Mutating a minibinder against a phosphoglycerate mutase family protein

The target, a phosphoglycerate mutase family protein from Anaeroglobus geminatus: MRHGKADADNGGKDEDRRLSLRGVTDAAGMAKVIKKHMNARRPVIYASSFARAVDTARAVASELGCLPVKESSDLSTGDLNSFYCRVLRQETENDIICIGHTPYLEAWLHTWTGSVLRFSRAGVALVEYDPYDGPVGKGELIMYVQPAVLSLLRGCF

The starting binder, 63 residues long: MRVEREGDKLYARNRAGERYASSQEVNRRLARVMRERPEFEPAFLLIEREDGGYVVLFLARRR

The two are predicted to dock like this:
């Protein structure tokens, strides 16, 4: 998932920009879509250390019933190999929700599935993979949803 | 796979009674559909299991 829309920077650090009201609304709406396609397993949420990504993750966790939120610097830096070793390989029992940034998420999706897709803010892609074999070149794209199309699909969820 | 165009939107789904063997097969078929229509970009994808196979709902929009 890409983080939601953030407020404009008024001279603070970029990493401290907070999620906007629109960003909260979009994250909550997308969390409802995720909830309908959630496995019986309890998901874990990893977020980039950037405030807007953490805020997005907390909005999603609130909608899904107070799930744990963990931070990963690899989502901030786009280090896929480190993220695989530290997160994906360790989380063999649970579904994982990752809150990160472009262009990293787009590059990761391509590396996992071969799909060339863009992420809008609060956009979601669901990848299925064997946790013992990993997602690289073997990930299956199951769902791809952007906030802008939710109103068009209201009868389908 | 049935492909229908409605103005600036492109829809794809299974033909009646059709089920795909895997999600990779669905994605390969969608990739062919999109290669033929470069003026469209993907907007929505859902793949689900049904009747021992896979079904798809796909939407693309004009760029």
């Amino acid at each position: 998932m890409r983080h939601g829309k953030a407020d404009a920077d008024n001279g603070g650090k970029d990493e401290d920009r907070r999620l906007s009201l629109r960003g909260v609304t979009d994250a909550a709406g997308m969390a409802k879509v995720i909830k309908k396609h959630m496995n019986a397993r309890r998901p874990v949420i990893y977020a980039s250390s950037f405030a807007r990504a953490v805020d997005t993750a907390r909005a999603v966790a609130s909608e899904l019933g107070c799930l744990p939120v963990k931070e990963s610097s690899d989502l901030s830096t786009g280090d896929l190999n480190s993220f695989y070793c530290r997160v994906l390989r360790q989380e063999t029992e649970n579904d994982i929700i990752c809150i990160g940034h472009t262009p990293y998420l787009e590059a990761w999706l391509h590396t996992w599935t071969g799909s060339v897709l863009r992420f809008s803010r609060a956009g979601v892609a669901l990848v299925e993979y064997d946790p013992y074999d990993g997602p690289v070149g073997k990930g299956e794209l199951i769902m791809y949803v952007q906030p802008a199309v939710l109103s068009l699909l209201r009868g389908c969820f | 796979m049935r492909v229908e165009r409605e103005g600036d939107k492109l829809y794809a789904r299974n033909r009646a009674g059709e089920r795909y063997a895997s999600s990779q097969e669905v994605n390969r078929r969608l990739a062919r559909v999109m290669r033929e229509r470069p003026e469209f970009e993907p907007a929505f994808l859902l793949i689900e299991r049904e009747d021992g196979g896979y079904v798809v709902l796909f939407l693309a929009r004009r760029r």

All structures and effects on binding described here come from computer prediction, and none from a laboratory test.

The site centers on a target strand running from Glu140 to Gln146. The binder's third strand lies alongside it, with backbone hydrogen bonds from Leu45 to Tyr144 and from Ile47 to Ile142. The binder's first helix also reaches the strand, near Glu140 and Leu141. Below, His37 and all residues numbered above 100 belong to the target, and the rest, including every mutated residue, to the binder. Each variant is compared with the baseline, the best design so far.

(1) A43P changes an alanine in the third strand that only grazes Tyr144, Gln146 and Val149. The variant is predicted to bind far worse and is dropped. No reliable complex emerges. Proline has no backbone NH and restricts the chain's shape, so it probably disrupts the pairing of the strands.

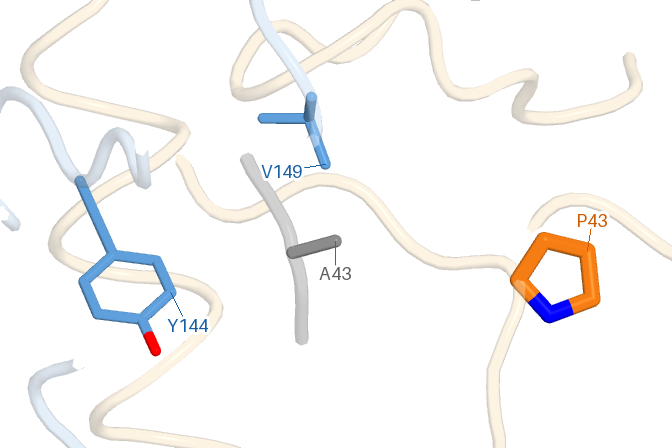
A43P overlaid on the baseline's pose near Tyr144 and Val149, with the old side chain gray, the new one orange and target residues blue. Only one of the repeated predictions is pictured each time, with dashes for its possible hydrogen bonds; the text counts only contacts that most of the models share.

(2) F44N replaces the next residue, whose ring rests against Val145, Leu153 and Phe157. Predicted binding is far worse, and Phe44 stays. The model cannot place this binder with confidence. Those target residues form a hydrophobic patch, which a small polar amide would probably cover poorly.

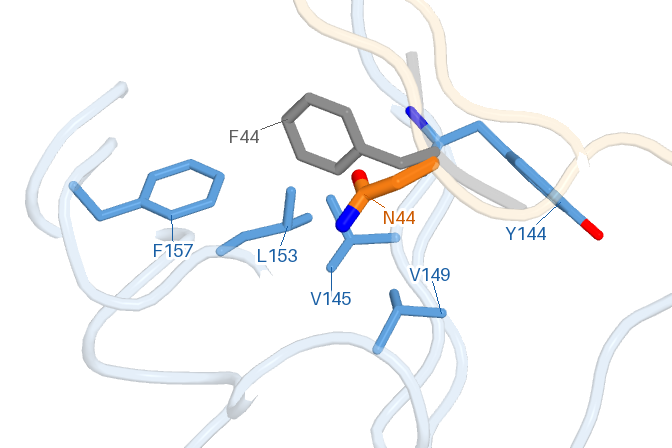
F44N overlaid on the baseline's pose, with the target's Val145, Leu153 and Phe157.

(3) S23R alters a serine in the first helix that touches Glu140 and hydrogen-bonds to it. This variant is also predicted to bind far worse and is set aside. It has no dependable pose. Although arginine complements glutamate in charge, it may be too long for a space that suits serine.

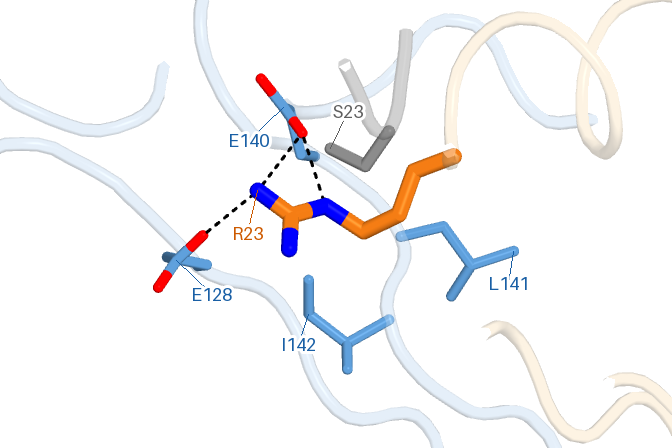
S23R beside the target's Glu128, Glu140, Leu141 and Ile142.

(4) L46F changes a third-strand leucine that lies against His37 and Met143. The prediction is for worse binding, so Leu46 remains. The ring meets the same partners. Elsewhere, Ala43 gains a backbone hydrogen bond with Gln146 and Leu45 settles against Tyr144, while Gln24 loses its hydrogen bond to Glu140. The bulkier residue may fit less comfortably, but these mixed changes give no clear explanation.

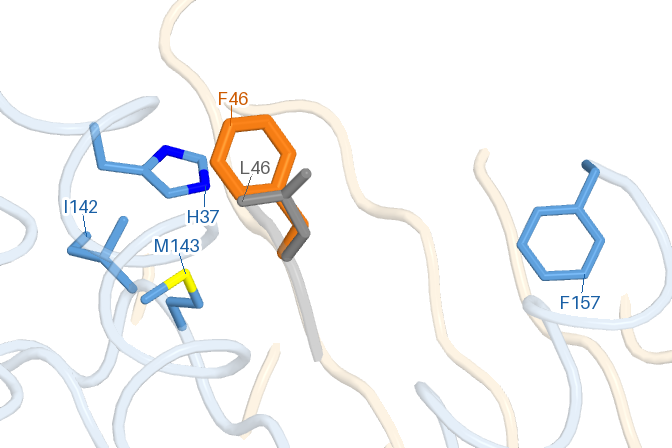
L46F with the target's His37, Ile142, Met143 and Phe157.

(5) A43L returns to the alanine that sits lightly beside Tyr144, Gln146 and Val149. The variant is predicted to bind better and becomes the baseline. Leu43 presses against Gln146 and makes a backbone hydrogen bond with it. Lys9 now touches Leu152, Asn27 touches Leu141 and Pro42 touches Tyr144, although Gln24 lets go of Glu140. Leucine probably fills space that alanine leaves empty, steadying this end of the paired strands.

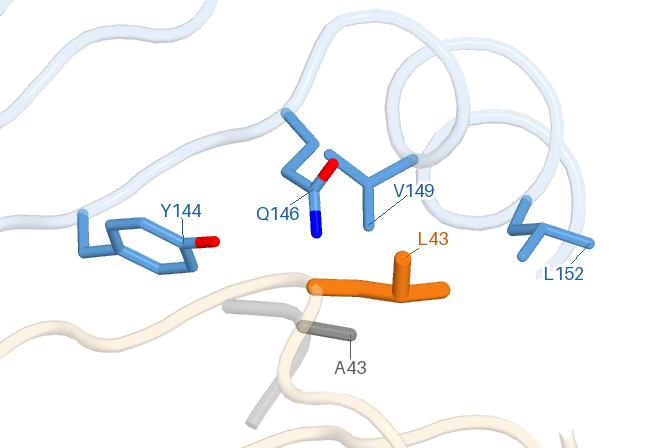
A43L among the target's Tyr144, Gln146, Val149 and Leu152.

(6) L43Y+Y54H changes that leucine, which packs and bonds with Gln146, and a fourth-strand tyrosine that brushes Glu140. Together they are predicted to bind worse, and neither is kept. Tyr43 retains the Gln146 contacts and also lies against Val149 and Leu152, while His54 still only brushes Glu140. The contacts just gained by Lys9, Asn27 and Pro42 disappear. The larger ring may nudge the binder aside, but the two mutations cannot be judged separately.

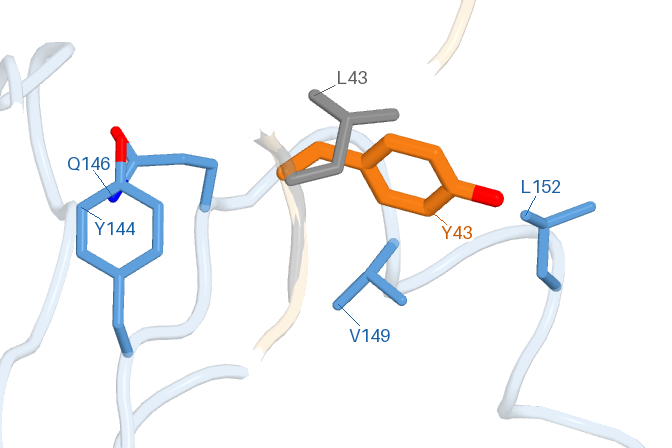
L43Y among the target's Tyr144, Gln146, Val149 and Leu152.

(7) A12V enlarges a residue in the second strand that has no lasting contact with the target. Binding is predicted to be worse, and the baseline stands. Val12 makes no steady contact either, and the only gain is Gln24 touching Glu140. The contacts do not explain the result, though valine might crowd the binder's own fold.

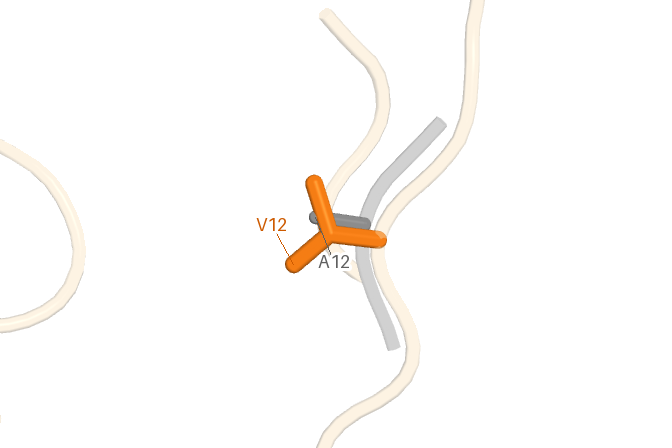
A12V, with no target residue close enough to draw.

(8) R5Q+F58L changes residues in the first and fourth strands, neither in steady contact with the target. The pair is predicted to bind better, and both mutations enter the baseline. The new side chains also stay clear of the target, but the helix's contacts change. Asn27 stops packing against Leu141, lies against Ser115, and hydrogen-bonds to Ser115 and the Thr113 backbone. Ser23 loses its hydrogen bond to Glu140. The benefit is presumably indirect and cannot be assigned to either mutation alone.

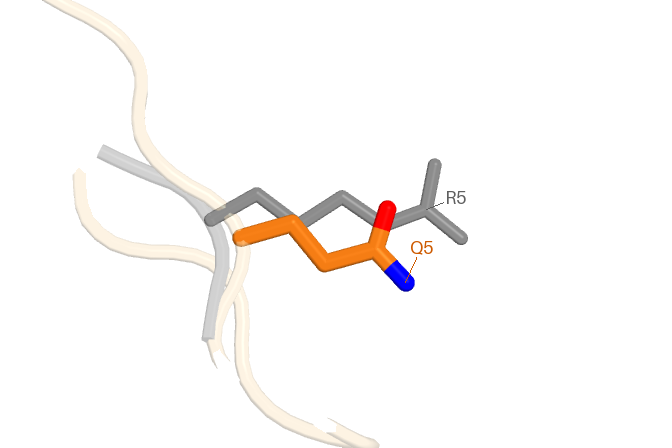
R5Q, with no target residue within drawing range.

(9) V55T puts a hydroxyl in place of a methyl on a fourth-strand residue that does not steadily touch the target. Predicted binding is about the same, so Val55 is retained. Threonine forms no lasting contact, and its similar shape probably lets it stand in for valine.

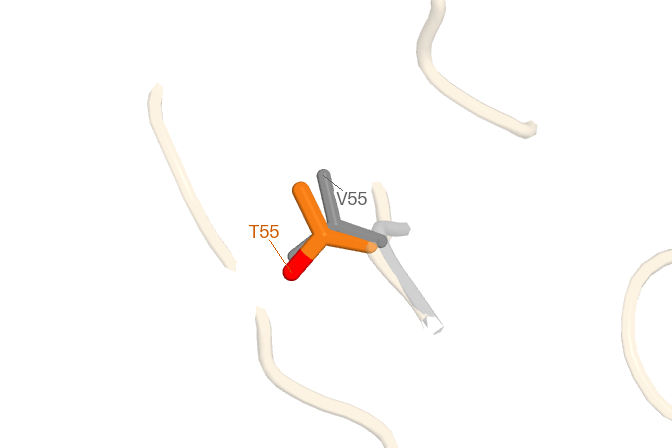
V55T, with no target residue near enough to show.

(10) L59K places a positive charge in the fourth strand, where leucine just reaches Val149. The variant is predicted to bind far worse and is discarded. Lys59 has no steady target contact, and the binder shifts: Pro42 leaves Tyr144, and Ile47 no longer packs against Leu141 or Ile142. A charge may be poorly tolerated beside this hydrophobic part of the target, or leucine may help support the binder's fold.

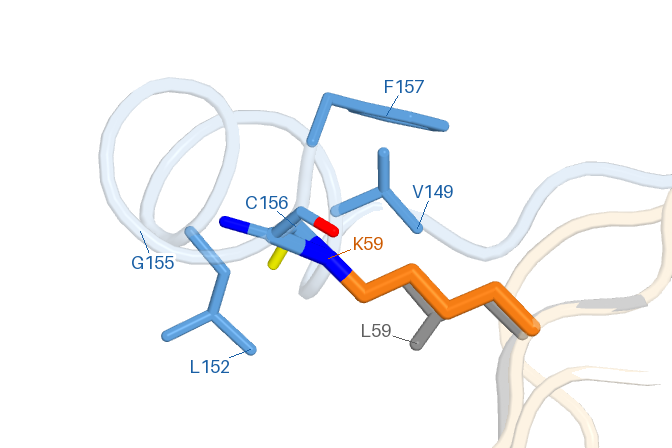
L59K near the target's Val149, Leu152 and Phe157.

(11) N27V replaces the helix asparagine that rests on Ser115 and hydrogen-bonds to it and to the Thr113 backbone. Better binding is predicted, making this the new baseline. Val27 sits against Gly114 and Ser115, while Ile47 loses its packing against Ile142. Hydrogen bonds at a surface must compete with water, so a compact nonpolar group fitted to this loop may be worth more than the bonds it replaces.

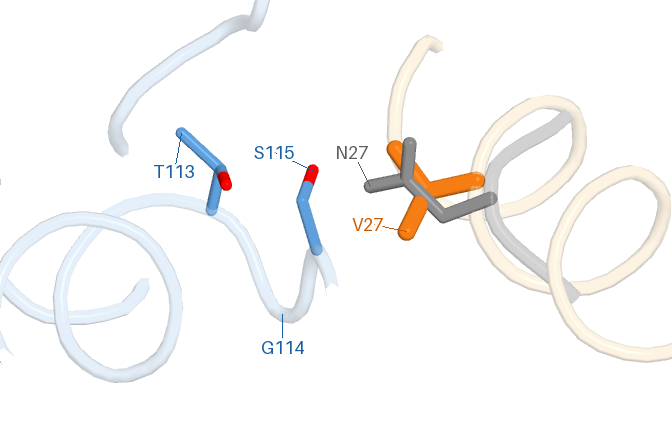
N27V against the target's Thr113, Gly114 and Ser115.

(12) F44D puts an acid in place of the ring that covers Val145, Leu153 and Phe157. The variant is predicted to bind far worse and goes no further. As with asparagine here, no trustworthy pose is found. Both results suggest that this patch needs a large hydrophobic partner, and burying a charge would add a further cost.

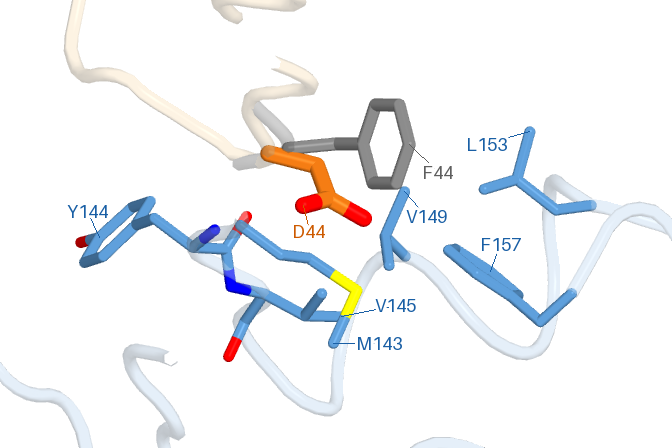
F44D overlaid on the baseline's pose, with the target's Met143, Val145, Leu153 and Phe157.

(13) V27N+L46R changes the valine against Gly114 and Ser115 and the leucine against Met143. Predicted binding is worse, and the baseline holds. Asn27 recovers its earlier contacts with Thr113 and Ser115. Arg46 only skims His37, Ile142 and Met143, and Phe44 now touches Met143. Arginine seems a poor match for this largely nonpolar spot, but undoing N27V could itself account for the decline.

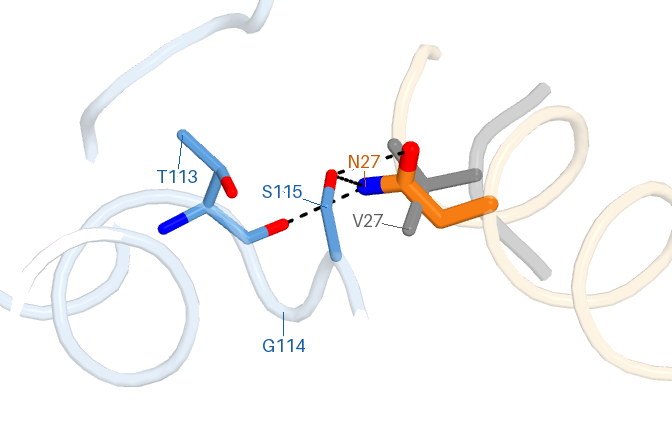
V27N against the target's Thr113, Gly114 and Ser115.

(14) S23T+V26I adds a carbon to each of two helix residues: Ser23, which touches Glu140, and Val26, which has no steady target contact. The combination is predicted to bind far worse, so both are left as they were. The model settles on no convincing complex. Crowding at position 23 would agree with S23R, but V26I may be responsible instead or as well.

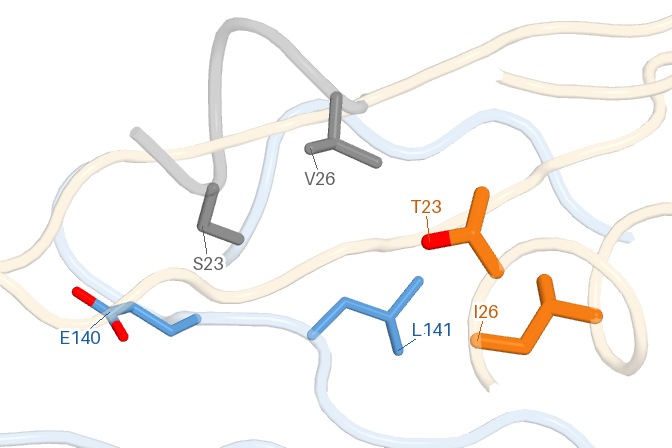
S23T+V26I overlaid on the baseline's pose, near the target's Glu140 and Leu141.

(15) R61M removes a positive charge from a fourth-strand position in faint contact with Ala148. Far worse binding is predicted, and Arg61 stays. The variant cannot be placed reliably on the target. So slight a contact does not explain so large an effect.

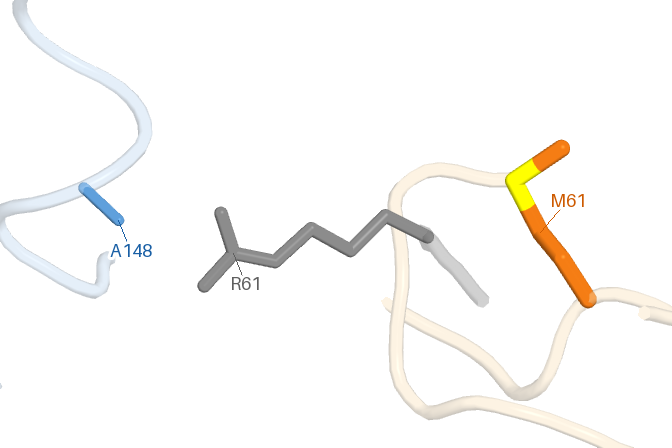
R61M overlaid on the baseline's pose, beside the target's Ala148.

(16) R2E+V27I reverses a first-strand charge that has no steady target contact and lengthens the valine lying on Gly114 and Ser115. The variant is predicted to bind about as well as the baseline and is not adopted. Glu2 stays off the target, while Ile27 keeps Ser115 and trades Gly114 for Leu141. Position 27 seems to accept either branched nonpolar residue, unless the two mutations offset each other.

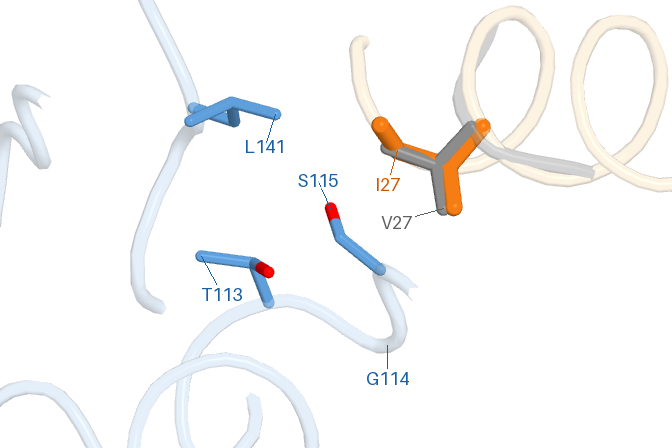
V27I with the target's Thr113, Gly114, Ser115 and Leu141.

(17) L59E puts a negative charge in place of the leucine that grazes Val149. It is predicted to bind far worse, and Leu59 is kept. Glu59 only brushes Leu152, and Leu43 stops packing against Gln146. Since lysine also fares badly, the likely problem is the loss of a hydrophobic side chain, whichever charge replaces it.

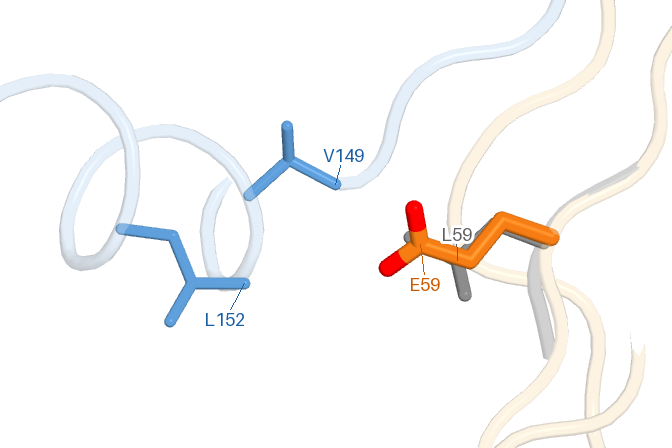
L59E near the target's Val149 and Leu152.

The best design is variant 11, which carries R5Q+N27V+A43L+F58L. It has a confidently modelled interface and is predicted to bind far better than the starting binder.

Its sequence: MRVEQEGDKLYARNRAGERYASSQEVVRRLARVMRERPEFEPLFLLIEREDGGYVVLLLARRR

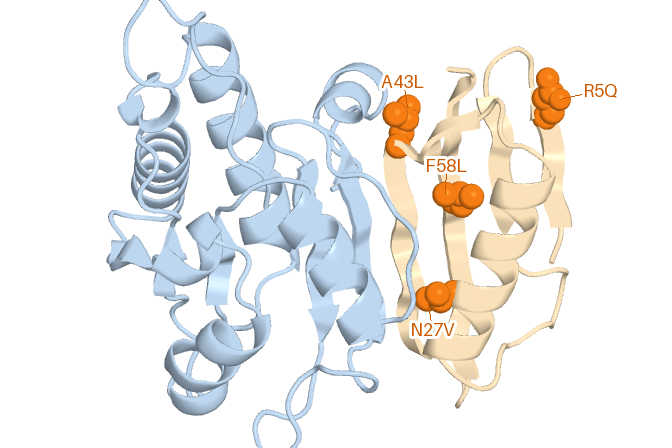
The final complex, with the target pale blue, the binder pale orange and the side chains that differ from the start as orange spheres.

For this target, the predictions favor a binder strand that pairs with the target's own, through backbone hydrogen bonds from positions 43, 45 and 47 to Gln146, Tyr144 and Ile142. Hydrophobic side chains line that strand. Phe44 covers Val145, Leu153 and Phe157, and leucine is the preferred residue among those tried at 43, against Gln146 and Val149, and at 46, against Met143. Leu45 and Ile47 both rest on Leu141, though neither is varied.

On the helix, the predictions favor a small serine at 23 beside Glu140 and a branched nonpolar residue at 27 against the Ser115 loop. The site's acidic end has polar partners in the final model: Arg49 forms salt bridges with Glu128 and Glu140, and Tyr54 hydrogen-bonds to Glu140. Their individual value is untested.

The predictions argue against proline at 43, small polar or acidic residues at 44, arginine at 23, phenylalanine at 46 and either charge at 59. They also favor keeping Ala12, Leu59 and Arg61, which matter in the model despite having little or no contact with the target.